Designing a nanobody against a bacterial DUF2695 domain-containing protein

The starting design is a nanobody that lies across a largely helical, acidic face of its target, a bacterial DUF2695 domain-containing protein, using all three CDR loops and part of its framework. All structures and binding effects described here are computed predictions, not experimental measurements.

Starting design: DVQLVESGGGLVQAGGSLRLSCAASGFTFSETVMYWGRQAPGKGREWVSGIWPKRGHKAYASSVKGRFTISRDNAKNTLYLQMNNLKPEDTALYYCARQISYRLGLYERRRKHWGQGTQVTVSS

Target: MDEKQRKKELKKQLQLEQQRKFEESLPMSREQFIHLFDELDGCLEEQGCNHTNTLTVRILDDMKVTNKEEVIEWLREHGGYCDCEVLWNVEECFE

Co-folded model of the target and the binder:
Amino acid sequence: MDEKQRKKELKKQLQLEQQRKFEESLPMSREQFIHLFDELDGCLEEQGCNHTNTLTVRILDDMKVTNKEEVIEWLREHGGYCDCEVLWNVEECFE
Amino acid sequence: DVQLVESGGGLVQAGGSLRLSCAASGFTFSETVMYWGRQAPGKGREWVSGIWPKRGHKAYASSVKGRFTISRDNAKNTLYLQMNNLKPEDTALYYCARQISYRLGLYERRRKHWGQGTQVTVSS
């Protein structure tokens, strides 16, 4: 195995480990996050963003999320301080 | 054949203003969510502002709200960012983007398709 192929394989292994750590950090399921983003997209298209997290809080309540404060803090750690940032900064992390 | 071409960047003194433009082609501009983002030296790219097509709602990152104004001209297929009261912290490569939405399995995914960027440098 030449050095270029070896570096490519090491980079792939690092990316897989980083993805695994991200998945383990999630304060709720990936499916719950997808639901949140889909609801935010619809609500923001209709109402716009008032630079608060009010829609995010409401959607989490409607979903019966019991660790809402943990989810909100996780979102802020990933650039989601308001509803539009949750949609447009945080959703990119789930690619 | 989708193209997003930013212009209007440059060197400006702190407190000054710039207006960025993004010429768009190859998609239905008037029906597309459009964004501005930026990448400062040594940092990742961050979202700055967005504008919806349907009702024309606008949104801004906390760091620029009250100073920046996004707008669109559907007749010219052009997106704008008016930047006022610029600060050294606003120094970055500024990109426009369009939203692409698609379904992958059970997921609906929203992605940004970015242009090449235009440099904004704010001197103290």
């Amino acid at each position: 195995m030449d050095e270029k192929q070896r570096k490519k394989e090491l980079k792939k292994q690092l990316q897989l480990e980083q993805q695994r750590k991200f998945e383990e950090s999630l304060p709720m399921s990936r499916e719950q996050f997808i639901h949140l983003f889909d609801e935010l997209d619809g609500c923001l298209e209709e109402q716009g963003c008032n630079h608060t997290n009010t829609l995010t809080v409401r959607i989490l309540d409607d979903m019966k999320v019991t660790n809402k404060e943990e989810v909100i803090e996780w979102l802020r750690e990933h650039g989601g301080y308001c509803d539009c940032e949750v949609l447009w900064n945080v959703e990119e992390c789930f690619e | 054949d989708v193209q997003l071409v930013e212009s209007g960047g440059g060197l400006v003194q702190a407190g000054g203003s710039l207006r960025l433009s993004c010429a768009a082609s190859g998609f239905t501009f008037s029906e597309t969510v459009m964004y501005w983002g930026r990448q400062a030296p040594g940092k990742g790219r961050e979202w700055v502002s967005g504008i919806w097509p349907k009702r024309g709602h606008k949104a801004y990152a906390s760091s620029v709200k009250g100073r920046f104004t996004i707008s669109r001209d559907n007749a010219k297929n052009t997106l704008y960012l008016q930047m006022n009261n610029l600060k050294p912290e606003d120094t970055a490569l500024y990109y426009c983007a369009r939203q692409i939405s698609y379904r992958l399995g059970l997921y609906e995914r929203r992605r940004k398709h970015w242009g090449q960027g235009t440099q904004v440098t704010v001197s103290s």

Numbering is sequential along each chain and follows no antibody scheme. The binder's Val33, Tyr35, Trp47, Trp52 and Ala59 gather around target Trp88. CDR2 also meets target Glu45 and Glu46, while CDR3 sets Arg110 among target Asp38, Asp41 and Glu91. Each variant is made from the best design so far, called the parent, and edits are carried forward only when a variant becomes the new parent.

In CDR2, Arg55 forms a salt bridge with target Glu46, while Glu108 in CDR3 lies near target Asp38 and Asp41. What do Arg55→Lys and Glu108→Asn do? Predicted affinity rises, and this variant becomes the parent. Lys55 keeps the bridge, and the backbone of Asn108 hydrogen-bonds to Asp38. Relief of repulsion between acids is the likely reason, though the edits are not tested separately.

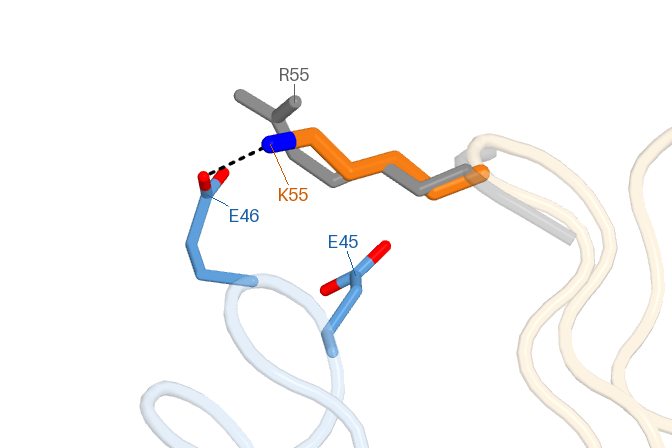
Arg55→Lys beside target Glu45 and Glu46, with the old side chain gray, the new one orange and target residues blue. These views use one predicted model apiece and draw its polar contacts as dashes; some don't hold up in repeat predictions, and the text doesn't count them.

Trp52 in CDR2 rests against target Leu44, Glu45 and Trp88. How does Trp52→Tyr fare? It is expected to help and joins the parent. Tyrosine keeps those contacts and adds hydrogen bonds to the side chain and backbone of target Asp41, although binder Tyr35 and Trp47 lose hydrogen bonds. The smaller ring may fit better, with a possible contribution from its hydroxyl.

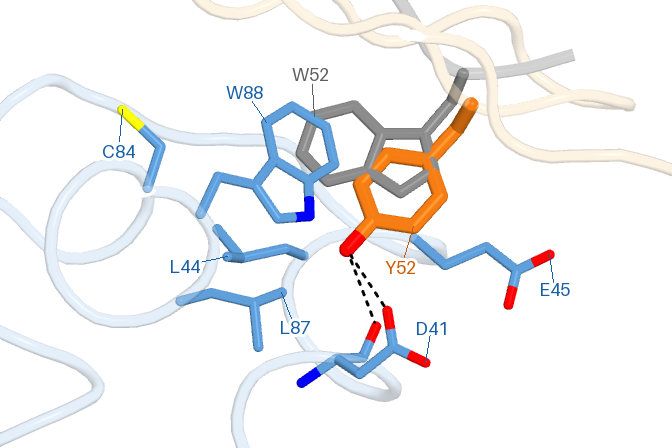
Trp52→Tyr among target Asp41, Leu44, Glu45 and Trp88.

What if Tyr52→Ile puts a branched aliphatic side chain against those same target residues? The calculation strongly disfavors it and finds no reliable binding arrangement. Hydrophobicity alone apparently cannot replace the ring's reach and flat surface.

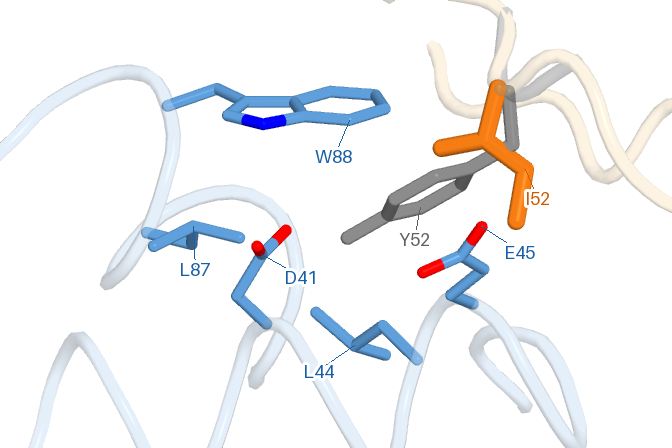
Tyr52→Ile laid onto the parent's pose, near target Asp41, Leu44 and Trp88.

Tyr107 in CDR3 touches target Ile34, His35 and Asp38, hydrogen-bonding to the histidine. What follows from Tyr107→Gln together with Tyr52→Gln? Predicted affinity falls sharply. The binder shifts, Gln52 loses target Asp41 and Leu44, and Gln107 only grazes Ile34. Flexible amides probably pack less well than rings, but the blame cannot be divided.

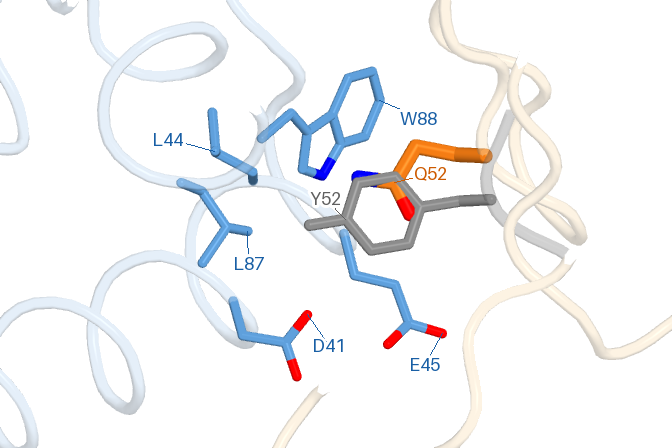
Tyr52→Gln near target Asp41, Leu44, Glu45 and Trp88.

Binder Tyr52 borders target Asp41 and Glu45, and Arg111 in CDR3 leans on target Glu95. How do Tyr52→Lys and Arg111→Tyr compare? This variant is expected to be a much weaker binder. No dependable structure emerges to explain why, though losing the ring at 52 is a reasonable suspect.

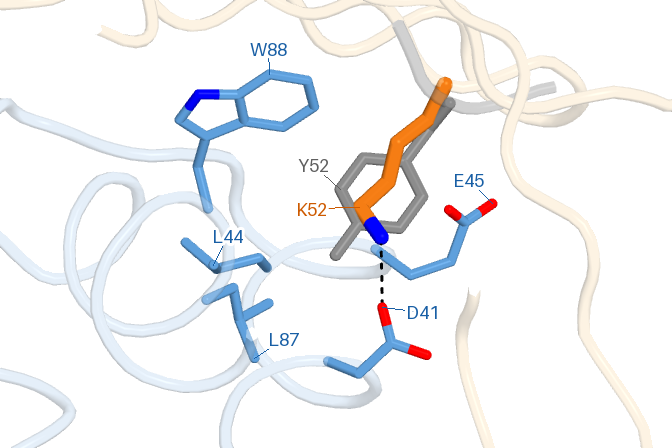
Tyr52→Lys near target Asp41, Glu45 and Trp88.

Thr32 in CDR1 has no lasting target contact, whereas binder Tyr52 and Lys55 hold target Asp41 and Glu46. What comes of Thr32→His, Tyr52→Arg and Lys55→Gly? Together they are expected to hurt greatly. The binder cannot be placed with confidence, perhaps because two CDR2 anchors change at once.

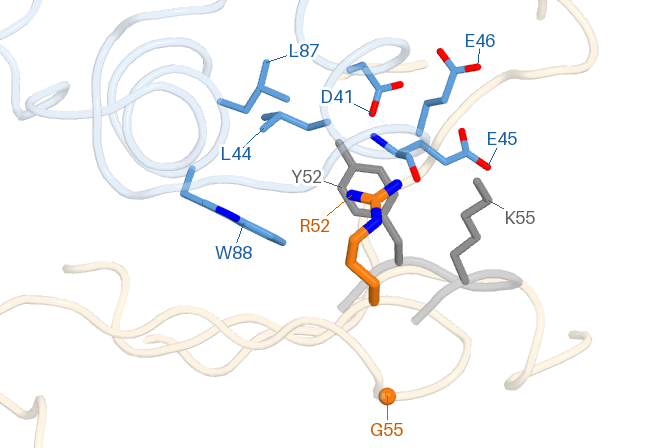
Tyr52→Arg and Lys55→Gly near target Asp41, Glu45, Glu46 and Trp88.

Val33 in CDR1 sits against target Trp88, which Gly50 in CDR2 just brushes. What happens with Val33→Ile and Gly50→Lys? Predicted affinity drops steeply. Lys50 reaches target Cys84, but binder positions 33, 52 and 59 all lose their packing against Trp88. The added bulk probably crowds the space around that ring.

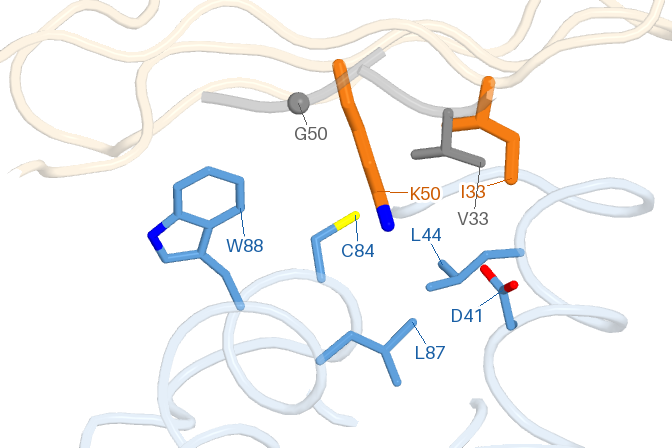
Gly50→Lys and Val33→Ile near target Asp41, Cys84 and Trp88.

Binder Arg110 forms salt bridges with target Asp38, Asp41 and Glu91. What is the effect of Arg110→Tyr? It is heavily disfavored by the calculation. Tyrosine hydrogen-bonds to both aspartates, but the bridges vanish, as does the one from binder Lys112 to target Glu92. Neutral hydrogen bonds seem a poor substitute for arginine in this acidic cluster.

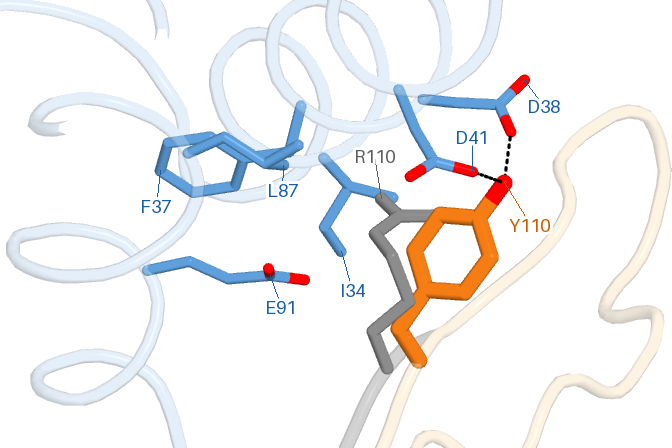
Arg110→Tyr among target Asp38, Asp41 and Glu91.

Binder Asn108 holds target Asp38 through its backbone. What if Asn108→Ser accompanies Tyr52→Arg and Lys55→Gly? A weaker binder is expected. Ser108 keeps the backbone bond and Arg52 pairs with target Asp41 and Glu45, but position 52 leaves target Trp88 and Gly55 releases target Glu46. The new salt bridges apparently do not repay those losses.

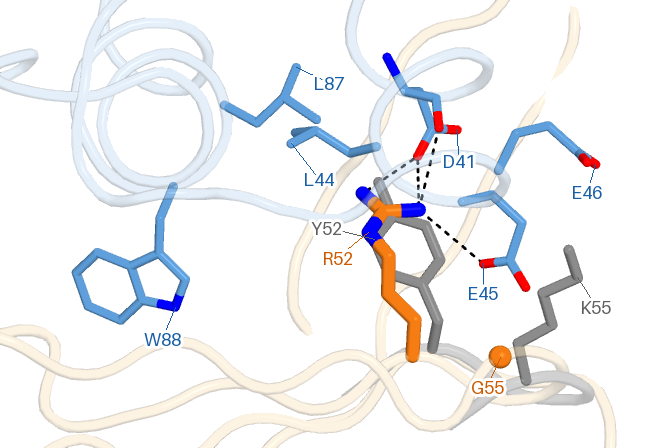
Tyr52→Arg and Lys55→Gly beside target Asp41, Glu45, Glu46 and Trp88.

Lys54 in CDR2 skims target Glu45. What does Lys54→Ser do? Predicted affinity is essentially unchanged, so the parent stays. Serine makes the same glancing contact, suggesting that the lysine's charge contributes little.

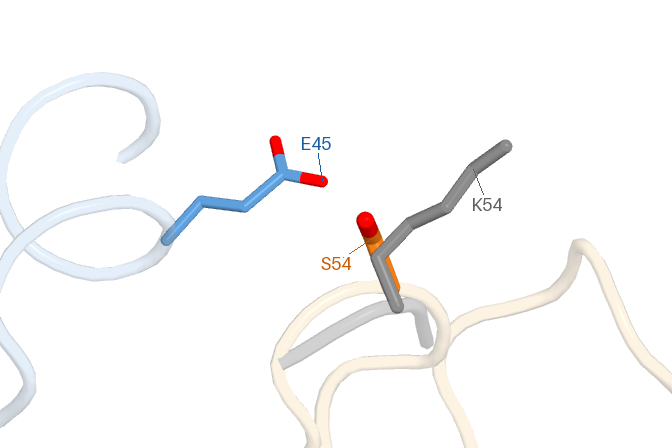
Lys54→Ser beside target Glu45.

Pro53 in CDR2 grazes target Glu45, Leu104 in CDR3 has no regular partner, and binder Asn108 bonds to target Asp38. How do Pro53→Ala, Leu104→Val and Asn108→Arg fare? The calculation favors them, and all three enter the parent. Arg108 keeps the backbone bond and adds salt bridges to target Asp38 and Asp41, while Ala53 and Val104 make little or no contact. Better charge matching is plausible, but no variant isolates it.

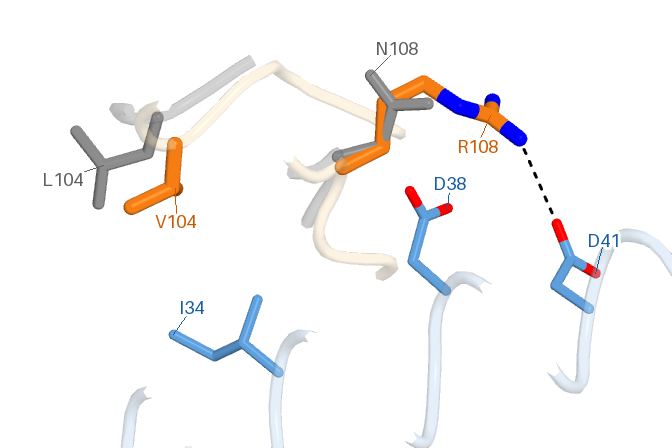
Asn108→Arg and Leu104→Val near target Ile34, Asp38 and Asp41.

His57 in CDR2 bonds to the backbone of target Glu46 and touches target Gln47 and Gly48. Binder Arg108 and Arg111 meet the aspartates and target Glu95. What follows from His57→Thr, Arg108→His and Arg111→Asn? Predicted affinity falls a long way. Thr57 turns to target Glu45, His108 lacks the bridges, Asn111 disengages, and binder Tyr107 loses target His35 and Asp38. The damage may be spread over both loops.

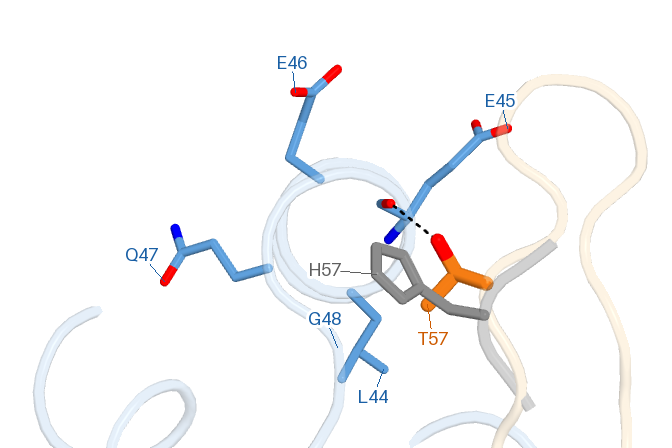
His57→Thr beside target Glu45, Glu46, Gln47 and Gly48.

Binder Lys55 and Arg108 both pair with target acids, while Ser101 in CDR3 has no stable contact. What about Lys55→Gly, Ser101→Thr and Arg108→Ser? The combination is expected to hurt. Neither Gly55 nor Thr101 engages, and Ser108 only brushes target Ile34 and Asp38. Losing salt bridges in two places is a likely cause.

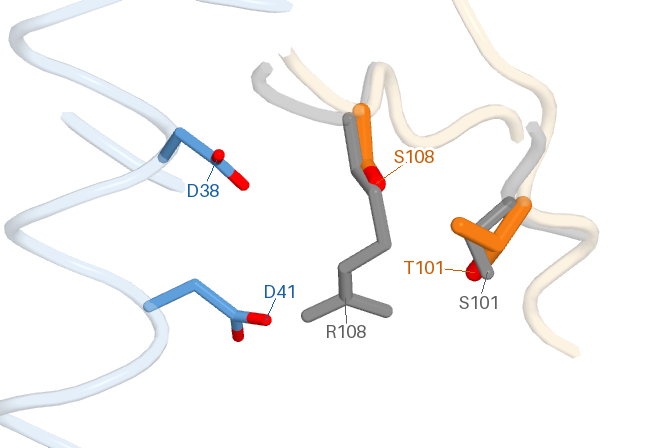
Arg108→Ser and Ser101→Thr with target Asp38 and Asp41.

With binder Arg110 in the acidic cluster and Arg111 against target Glu95, what do Arg110→Gln and Arg111→Lys bring? Predicted affinity falls. Gln110 hydrogen-bonds to target Asp41 and Glu91, and Lys111 scarcely reaches Glu95. The missing charge at 110 probably matters, even though binder Arg109 picks up a bridge to Glu91.

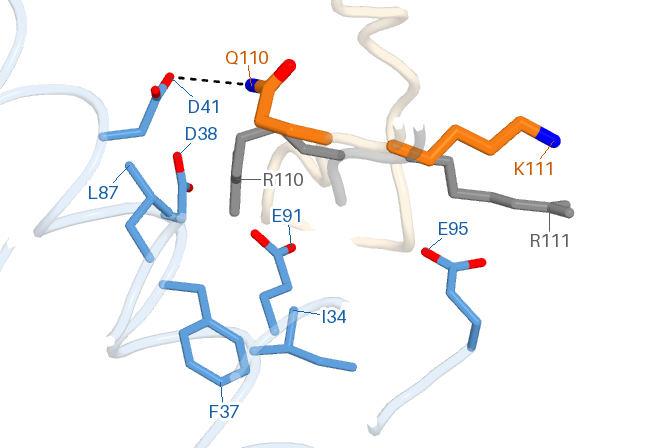
Arg110→Gln and Arg111→Lys near target Asp38, Asp41, Glu91 and Glu95.

Next to the aspartate-bound Arg108, binder Arg109 touches target Ile34 and bonds to the backbone of target Phe94, but lies near target Arg30. How do Arg108→Asn and Arg109→Gln compare? The calculation has no clear preference, and the parent stands. Asn108 keeps the backbone bond to target Asp38, and Gln109 still touches Ile34. Reduced repulsion may offset the lost bridges, or those bridges may be worth little.

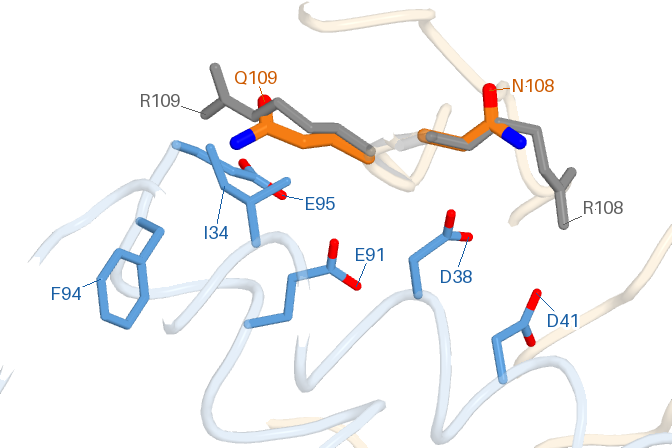
Arg108→Asn and Arg109→Gln near target Ile34, Asp38, Asp41 and Phe94.

Ala59 in CDR2 nestles against target Cys84 and Trp88. What if Ala59→Tyr is combined with Arg110→Lys in the acidic cluster? A far weaker binder is expected. Tyr59 reaches target Leu44, Gly48 and Cys49 but leaves Trp88, and Lys110 bridges only to target Glu91. Lysine may be unable to span the acids as arginine's broad guanidinium group does, and the bulk at 59 may also cost.

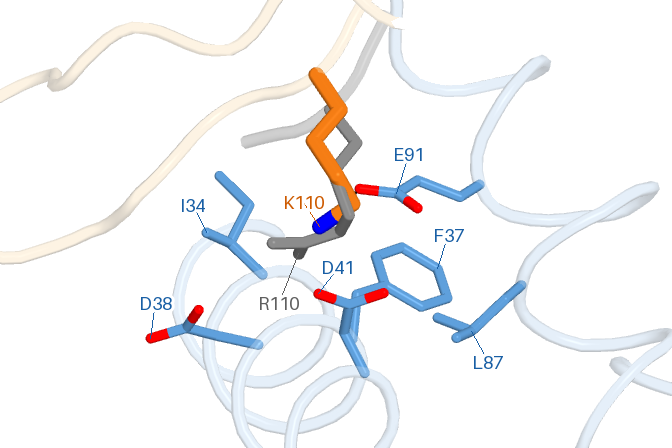
Arg110→Lys among target Asp38, Asp41 and Glu91.

Binder Gly50 lies at the edge of target Trp88, and binder Tyr107 bonds to target His35. What results from Gly50→Phe and Tyr107→His? The pair is strongly disfavored by the calculation. Phe50 meets target Cys84 and Trp88, which lose binder Trp47 and Tyr52 respectively, and His107 bonds to target Asp38 instead of His35. Crowding at 50 again seems likely, though either edit could contribute.

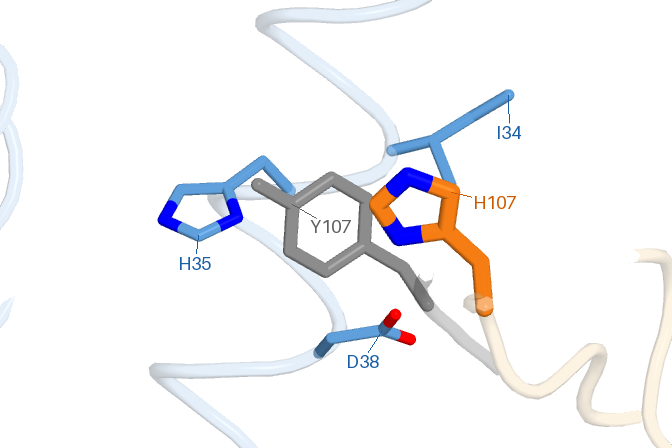
Tyr107→His beside target Ile34, His35 and Asp38.

Tyr35 in CDR1 and binder Tyr52 both flank target Trp88, with Tyr52 also bonding to target Asp41. What do Tyr35→Ile and Tyr52→Phe do? Predicted affinity holds about level, and the parent is retained. Both new residues contact Trp88. The bonds from 52 to Asp41 disappear, while the CDR2 backbone gains bonds to target Glu45. This suggests that the ring at 52 matters more than its hydroxyl.

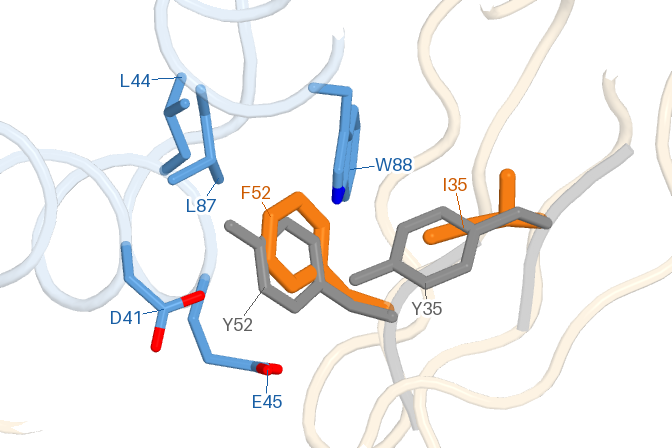
Tyr52→Phe and Tyr35→Ile near target Asp41, Leu44, Glu45 and Trp88.

How does Arg109→Lys fare at the position touching target Ile34 and Phe94? It is expected to make little difference and is not adopted. Lysine keeps the Ile34 contact but neither bonds to Phe94 nor sits close to target Arg30, changes that may be minor or may cancel.

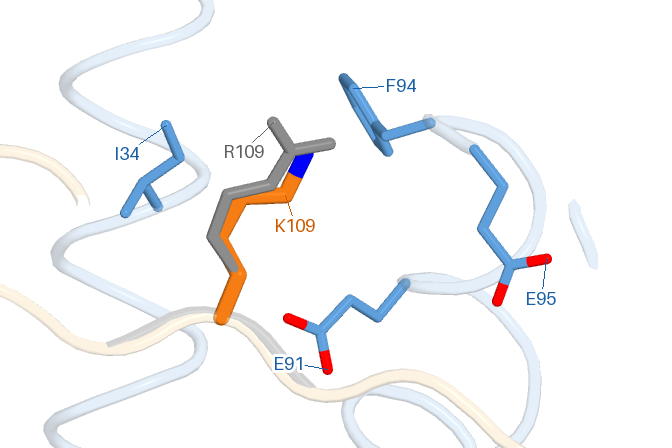
Arg109→Lys near target Ile34, Glu91, Phe94 and Glu95.

The best design overall carries Trp52→Tyr, Pro53→Ala, Arg55→Lys, Leu104→Val and Glu108→Arg, the last by way of asparagine. It is expected to be a much stronger binder than the start, and its interface is modelled with confidence.

Final design: DVQLVESGGGLVQAGGSLRLSCAASGFTFSETVMYWGRQAPGKGREWVSGIYAKKGHKAYASSVKGRFTISRDNAKNTLYLQMNNLKPEDTALYYCARQISYRVGLYRRRRKHWGQGTQVTVSS

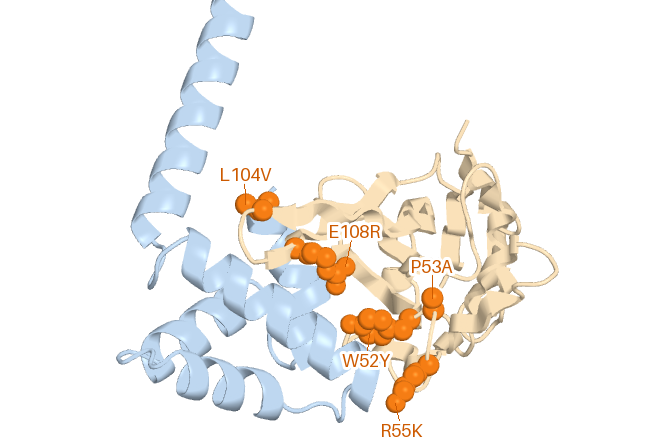
The final complex, with the target pale blue, the binder pale orange and side chains that differ from the start as orange spheres.

The predictions favor a binder that holds two patches of this target. Around target Trp88 and Leu44, they favor an aromatic ring at binder position 52, with tyrosine preferred to tryptophan and phenylalanine tolerated alongside Ile35. Every variant with a nonaromatic residue there is disfavored. So are those that enlarge binder Gly50 or Ala59, although these also carry other edits.

At target Asp38, Asp41 and Glu91, the predictions favor arginine at binder position 110 and no acid at 108, where arginine or asparagine can serve. Binder Tyr107, His57 and a positive residue at 55 appear worth keeping, on the evidence of combined edits, while 54 and 109 are more forgiving. The main thing to avoid is gaining new contacts at the expense of the packing around target Trp88 or the salt bridges of binder Arg110.